The target is an HTH myb-type domain-containing protein from Sphingomonadales, possibly a single domain of it.

Target sequence: MNTETAPKEAVRKARKYCVAQKARDDRLLRCLRILEAAADEGKECPTNAYLADMLGYAAPNMASGVVSLLETMGFIKVQRGRRNRVVTIVKTGSRTAGTVTSRKPGDWTEDQDAILMDGLAEGVGFTEIGRIVHKSKHACISRFNKLAAEMGEQAI

Starting nanobody, numbered sequentially along the chain: EVQLVESGGGLVQAGGSLRLSCAASGRTYRILAMGWFRQAPGKERTFVARILFGTGKTYYADSVKGRFTISRDNAKNTVYLQMNSLKPEDTAIYYCAAKTPASGLNEYDYWGQGTQVTVSS

Predicted complex (target, then binder):
Amino acid sequence: MNTETAPKEAVRKARKYCVAQKARDDRLLRCLRILEAAADEGKECPTNAYLADMLGYAAPNMASGVVSLLETMGFIKVQRGRRNRVVTIVKTGSRTAGTVTSRKPGDWTEDQDAILMDGLAEGVGFTEIGRIVHKSKHACISRFNKLAAEMGEQAI
Amino acid sequence: EVQLVESGGGLVQAGGSLRLSCAASGRTYRILAMGWFRQAPGKERTFVARILFGTGKTYYADSVKGRFTISRDNAKNTVYLQMNSLKPEDTAIYYCAAKTPASGLNEYDYWGQGTQVTVSS
Repeated sequence: MNTETAPKEAVRKARKYCVAQKARDDRLLRCLRILEAAADEGKECPTNAYLADMLGYAAPNMASGVVSLLETMGFIKVQRGRRNRVVTIVKTGSRTAGTVTSRKPGDWTEDQDAILMDGLAEGVGFTEIGRIVHKSKHACISRFNKLAAEMGEQAI
Repeated sequence: EVQLVESGGGLVQAGGSLRLSCAASGRTYRILAMGWFRQAPGKERTFVARILFGTGKTYYADSVKGRFTISRDNAKNTVYLQMNSLKPEDTAIYYCAAKTPASGLNEYDYWGQGTQVTVSS
């Protein structure tokens, strides 16, 4: 793992981001348009996995960052629940479908989801993944099946 | 269930570059990782690179580190292998592979047909 020189690496990354700034701005606008379309059509808010796919990111957490930035900039308001979110478009007041419930101690975070997916890809069993994310084996199996079903529905 | 189609192979002189593509179609939502493998004439198929779909973490064979880069275009369900500073020993058929929950350790469930890369002196 190559994290030891973070300050120097951050400088190199900042220079790369300056060169790529136009592409980032385009992704912000594309994300906003996707969320607007979902709100206007009364559909549920797209998942971070779907947004990552549509925005060309390798991982869902990068799409989560774009959604958070749109929220910080004031283009959207996000109500986050345990399994979903509702996005309100500030300009129009339109909302994506659904209602949110409070996150509970047994809920899965996006980081836990990523660990689950990568663990399975690496051949780590559900029991050991469960120790890492503090979930039972059966909770991990159930979560993966739900993630796969949700991504399949969003990809249509 | 998942179909993988490679493209971008061809003939290139040593020191040159090629970019391979692997387009995934079908039930792609269950893919956990994708990778590239290669098989030189008379040799066994060997690992080149892979990318994990959860965090985007990448892995490379020692023989290609610093020269090859694997990446993913989430919008198109496509994985790329950028191959720079090519050497004659990189000559092989390159295969794209996908791993799903049914895969065992170091196994891949789905394989493409392969694309030929030939690096001349």

All structures and effects on binding described here come from calculations on predicted complexes, not from measurements.

Round 1. What does Gly54→Phe + Ala102→Pro, in the binder's CDR2 and CDR3 loops, do to the starting design?

Result. The modelled interface improves, and both changes are kept. The starting design has no reliable placement on the target. Now Phe54 lies against the target's Asp113, Ala114, Met117, Leu147 and Met151, while Pro102 grazes its Phe126. A ring covering this largely nonpolar helical patch is the likelier source of the gain, though the two changes are not separated.

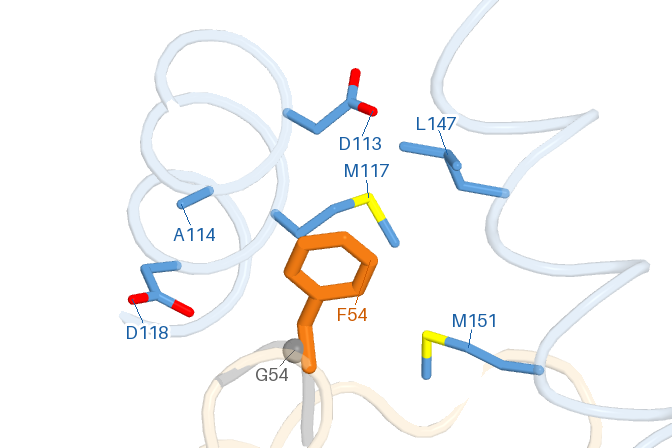
Gly54→Phe near the target's Asp113, Ala114, Met117, Asp118, Leu147 and Met151, with the old side chain gray, the new one orange and target residues blue. Throughout, dashed lines are the polar contacts of just the one model drawn; a bond that most other predictions lack is treated as absent in the text.

Round 2. How does the binder fare with Leu32→Gly + Arg50→Asn, in CDR1 and CDR2?

Result. It scores far below the best design so far and cannot be placed with confidence. Leu32 rests on the target's Leu120, Ala121 and Phe144, and Arg50 forms a salt bridge with its Glu122. Glycine has no side chain to bury and asparagine no charge, so either loss could be responsible.

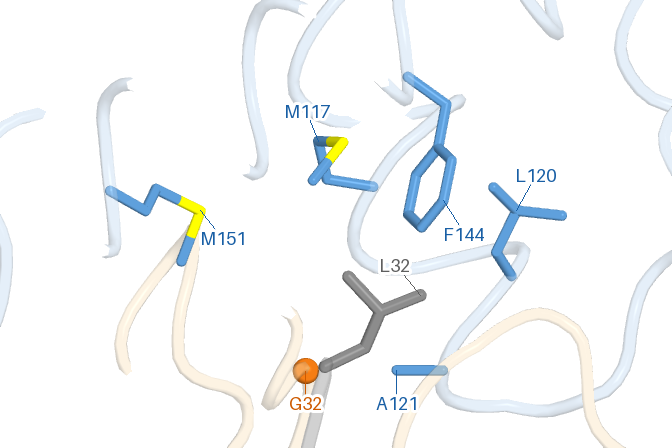
Leu32→Gly with the target's Met117, Leu120, Ala121, Phe144 and Met151.

Round 3. What follows from Tyr59→Asn in CDR2?

Result. This change is expected to hurt. Tyr59 only brushes the target's Glu122, and Asn59 makes no lasting contact. The binder's Pro101 also loses the target's Leu120, so the tyrosine may help position the binder more than its light contact suggests.

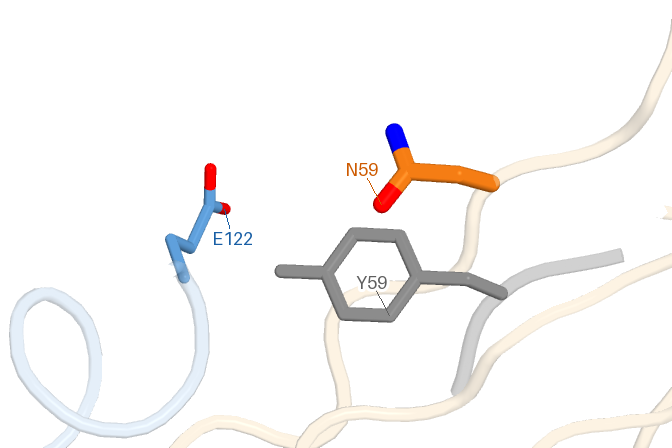
Tyr59→Asn beside the target's Glu122.

Round 4. What is the effect of Arg50→Asn + Leu52→Phe, both in CDR2?

Result. The calculation disfavors the pair and finds no dependable binding mode. Arg50 can no longer pair with the target's Glu122, and a bulkier ring replaces the leucine lying against its Asp118 and Glu122. Both variants with Asn50 lose ground, which suggests that the salt bridge matters, but each carries a second change.

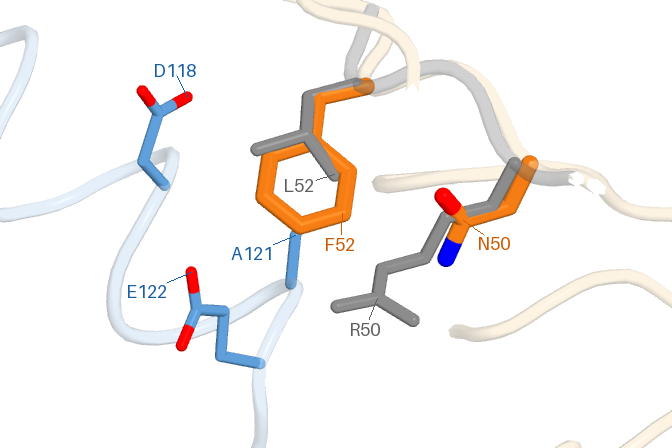
Arg50→Asn + Leu52→Phe with the target's Asp118, Ala121 and Glu122.

Round 5. What happens with Thr55→Ile in CDR2?

Result. The modelled interface deteriorates sharply, leaving the binder's position uncertain. Thr55 sits against the target's Ala114 and Asp118 and hydrogen-bonds to the latter. Isoleucine is similarly branched but has no hydroxyl, so it probably offers only hydrocarbon to an acid that needs a polar partner.

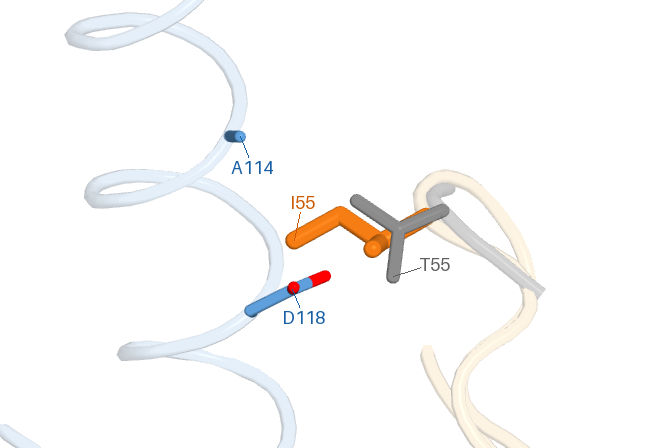
Thr55→Ile overlaid on the earlier pose, by the target's Ala114 and Asp118.

Round 6. How does Arg30→Val in CDR1 compare?

Result. It scores above the best design so far and is carried forward. Arg30 leans on the target's Phe144, whereas Val30 meets its Ala148 and Met151. A compact nonpolar group plausibly suits these neighbors better than a long, charged one. The gain comes even though the binder's Leu32 loses the target's Phe144 and its Pro101 loses the target's Leu120.

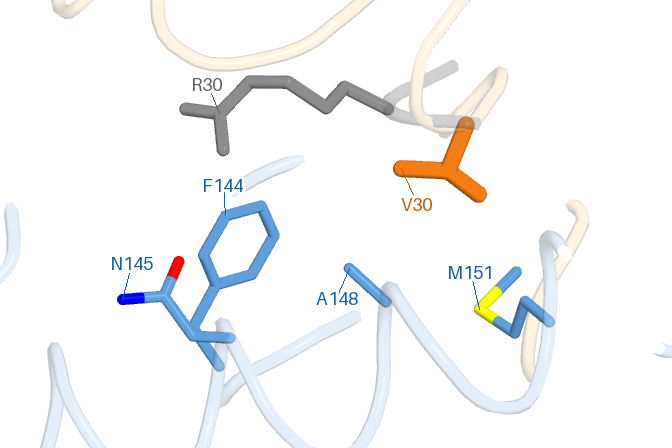
Arg30→Val among the target's Phe144, Asn145, Ala148 and Met151.

Round 7. What does Thr55→Gly do in CDR2?

Result. It is expected to hurt badly, and no trustworthy pose emerges. Glycine gives up both the packing on the target's Ala114 and Asp118 and the hydrogen bond to Asp118. With a larger and a smaller replacement both faring poorly, the missing hydroxyl is the simplest shared explanation.

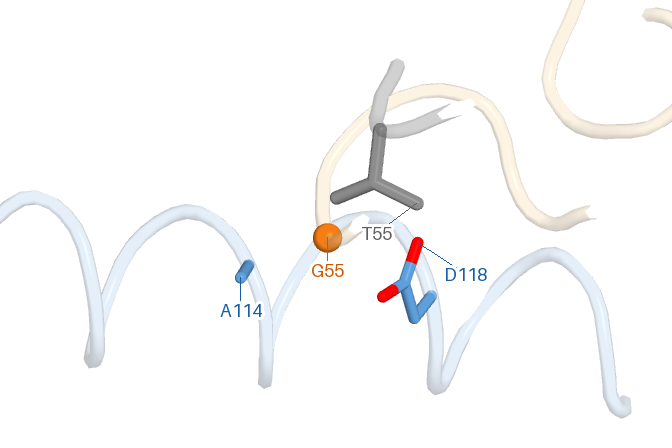
Thr55→Gly next to the target's Ala114 and Asp118.

Round 8. Where does Tyr29→Ser + Phe53→Trp, in CDR1 and CDR2, leave the design?

Result. It scores below the best design so far. Tyr29 covers the target's Ala148, while Ser29 holds no stable contact. Trp53 skims the target's Met151 just as Phe53 does. The binder shifts, and its Lys99 gains a hydrogen bond to the backbone of the target's Ala121. Lost tyrosine packing is a plausible cause, though the tryptophan may contribute.

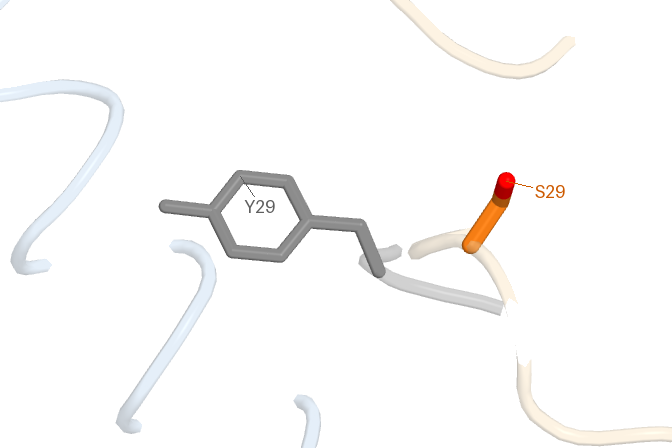
Tyr29→Ser, with the old binder overlaid on the new pose and no target residue near enough to draw.

Round 9. What comes of Leu32→Phe + Phe54→Lys, in CDR1 and CDR2?

Result. The calculation strongly disfavors this variant and cannot settle on a placement. Lysine brings a charge to the mostly nonpolar patch around the target's Met117, Leu147 and Met151. Phenylalanine may also be too bulky where Leu32 meets the target's Leu120 and Ala121. The two effects cannot be told apart.

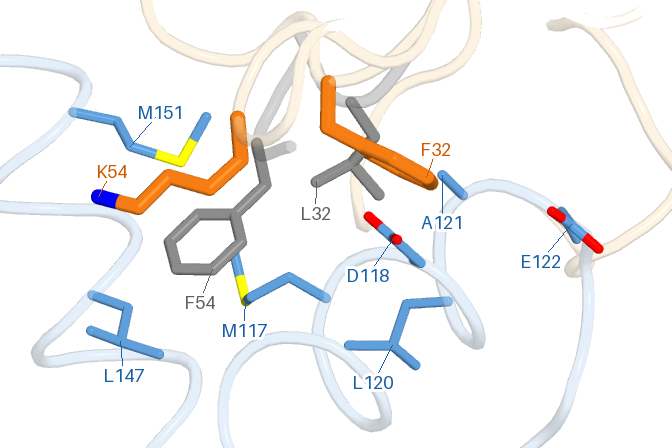
Leu32→Phe + Phe54→Lys overlaid on the earlier pose, with the target's Met117, Asp118, Leu120, Ala121, Glu122, Leu147 and Met151.

Round 10. How does the interface respond to Val30→Met + Phe54→Ile, in CDR1 and CDR2?

Result. The modelled interface deteriorates greatly, and the pose becomes unreliable. Val30 and Phe54 both touch the target's Met151, so this pair alters two sides of one patch. Both replacements are hydrophobic, which points to shape as the problem, without showing at which position.

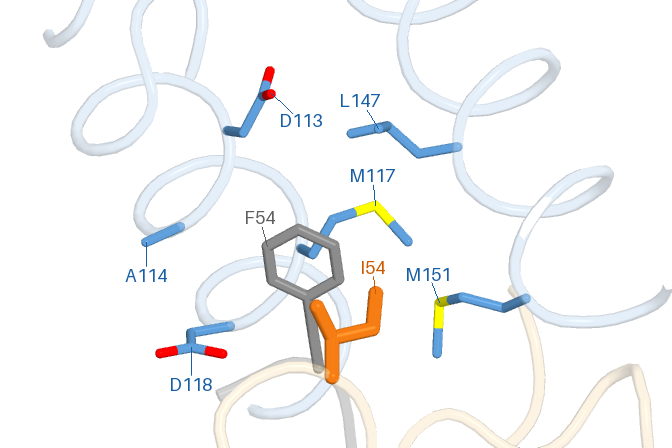
Phe54→Ile overlaid on the earlier pose, near the target's Ala114, Met117, Leu147 and Met151.

Round 11. What about Phe54→Ile + Asn106→Asp, in CDR2 and CDR3?

Result. This pair scores far below the best design so far, again without a credible pose. Asn106 makes only a glancing contact with the target's Gly123, whereas Phe54 spans a broad patch. Ile54, shared with round 10, is the main suspect, although the added negative charge could also matter.

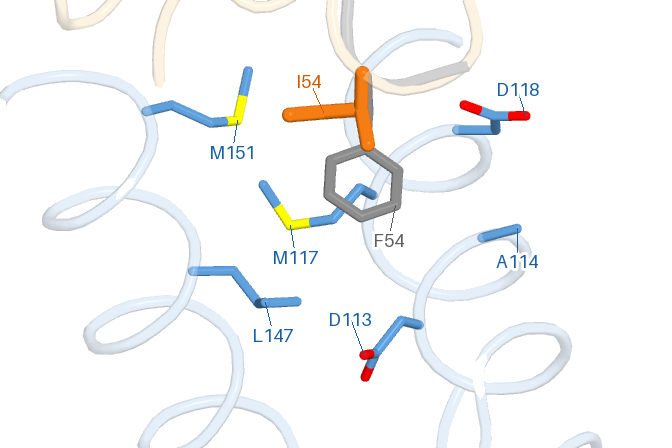
Phe54→Ile set on the earlier pose, with the target's Asp113, Met117, Leu147 and Met151.

Round 12. What is predicted for Tyr29→Val + Lys99→Ala, in CDR1 and CDR3?

Result. Together they are expected to hurt. Tyr29 touches the target's Ala148 and Lys99 its Ala121, and neither shorter replacement keeps a consistent contact. The binder moves, and its Val30 loses the target's Met151. Binder Leu105 picks up the target's Ala121 and Glu122, including a backbone-to-backbone hydrogen bond with Ala121, but this apparently does not compensate.

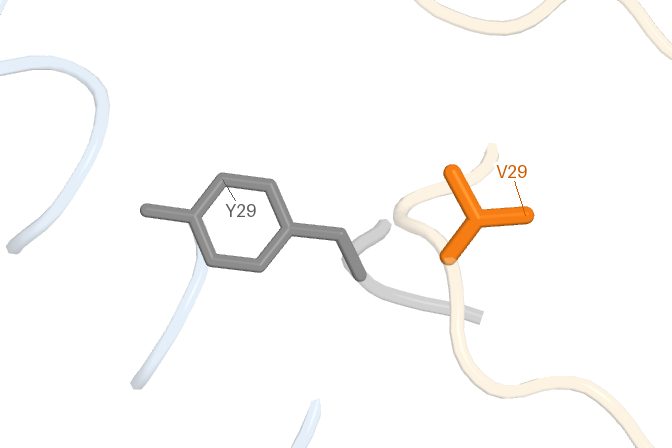
Tyr29→Val, with the old binder overlaid on the new pose and no target residue in drawing range.

Round 13. What does Pro101→Leu + Ser103→Leu do in CDR3?

Result. The calculation favors the pair, and both changes are retained. Leu101 gives up the proline's contact with the target's Phe144, while Leu103 lightly touches its Leu120 and Gly123, where serine had no regular partner. Elsewhere, binder Tyr59 settles against the target's Glu122, and binder Lys57 loses a salt bridge to the target's Asp118. These contacts do not clearly explain the gain.

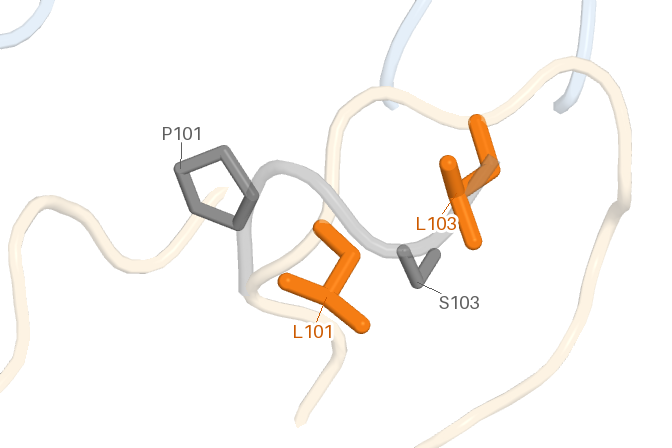
Pro101→Leu + Ser103→Leu, with the old binder overlaid on the new pose and no target residue close enough to show.

Round 14. How does Phe54→Asn + Leu103→Glu, in CDR2 and CDR3, turn out?

Result. The modelled interface deteriorates severely. Of the ring's partners on the target, Asn54 keeps only Met117, and Glu103 lies against the target's Gly125 and Phe126. The binder shifts: its Thr55 loses the target's Ala114, its Leu52 gains the target's Ala121, and its Arg27 forms a salt bridge with the target's Glu153. The uncovered nonpolar patch probably outweighs these additions, though Glu103 may share the blame.

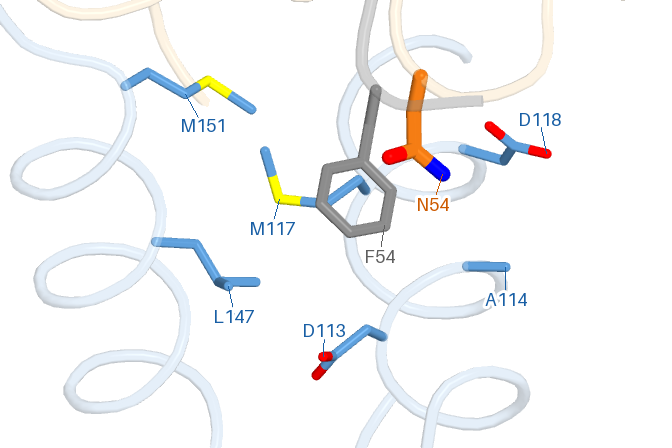
Phe54→Asn with the target's Asp113, Ala114, Met117, Asp118, Leu147 and Met151.

Round 15. What does Phe54→Ile do on its own in CDR2?

Result. It scores far below the best design so far, with no well-defined pose. This change alone is enough for a loss like those in rounds 10 and 11. Hydrophobicity is apparently insufficient here: a branched chain probably cannot reach from the target's Asp113 and Ala114 across to its Leu147 and Met151 as the flat ring does.

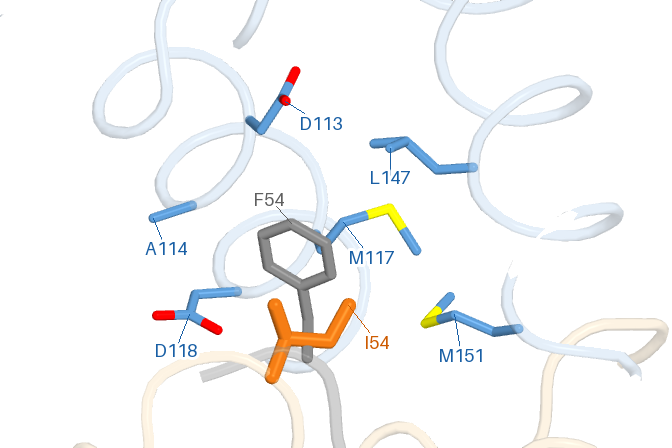
Phe54→Ile amid the target's Asp113, Ala114, Met117, Asp118, Leu147 and Met151.

Round 16. What is the effect of Tyr29→Ser + Val30→Arg in CDR1?

Result. The calculation disfavors it. Tyr29 now lies on the target's Asn145 and Ala148 and hydrogen-bonds to the Asn145 backbone, whereas Ser29 meets its Gly152 instead. Arg30 touches the target's Phe144 and Ala148 but misses Met151. In the shifted pose, binder Pro102 loses the target's Phe126 and Phe144. Binder Lys57 regains its salt bridge to the target's Asp118, and binder Leu103 forms a backbone hydrogen bond with the target's Gly123. As in round 12, new polar bonds seem not to repay lost packing.

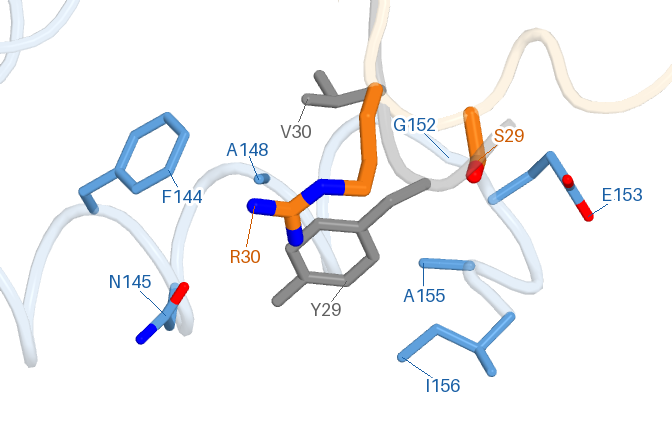
Tyr29→Ser + Val30→Arg, with the old binder overlaid on the new pose, near the target's Phe144, Asn145, Ala148 and Gly152.

The best design overall comes from round 13 and carries Arg30→Val + Gly54→Phe + Pro101→Leu + Ala102→Pro + Ser103→Leu. It scores far above the starting design, and its interface is predicted with moderate confidence.

Final sequence: EVQLVESGGGLVQAGGSLRLSCAASGRTYVILAMGWFRQAPGKERTFVARILFFTGKTYYADSVKGRFTISRDNAKNTVYLQMNSLKPEDTAIYYCAAKTLPLGLNEYDYWGQGTQVTVSS

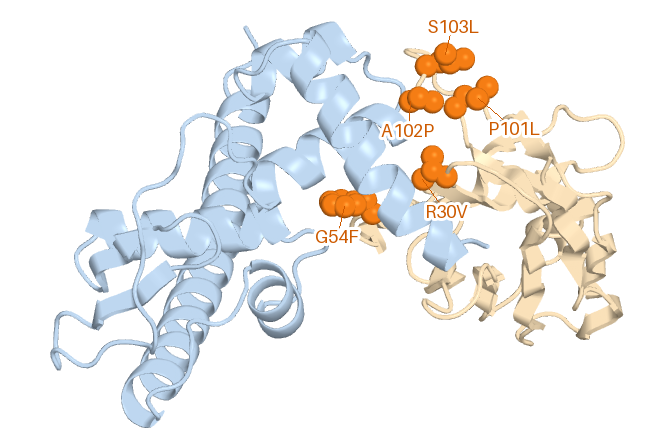
The whole final complex, with the target pale blue, the binder pale orange and side chains that differ from the start as orange spheres.

For this target, the predictions favor broad coverage of a nonpolar helical surface, with polar partners for the acids beside it. The clearest preferences are Phe54, spread over the target's Ala114, Met117, Leu147 and Met151, and Thr55, hydrogen-bonded to its Asp118. Compact Val30 is preferred over arginine beside the target's Ala148 and Met151.

Evidence from paired changes, which is less certain, supports Tyr29 on the target's Asn145 and Ala148, Leu32 on its Ala121 and Phe144, and Pro102 on its Leu120, Phe126 and Phe144. It also supports keeping Arg50, Leu52, Lys99 and the CDR3 pair Leu101 and Leu103. Tyr59, by the target's Glu122, is favored over asparagine in a single change.

The calculations argue against branched aliphatic, small polar or charged residues at binder position 54, against removing the hydroxyl at 55, and against shrinking the tyrosines at 29 and 59. They also advise against trading packed surface for an extra salt bridge or hydrogen bond.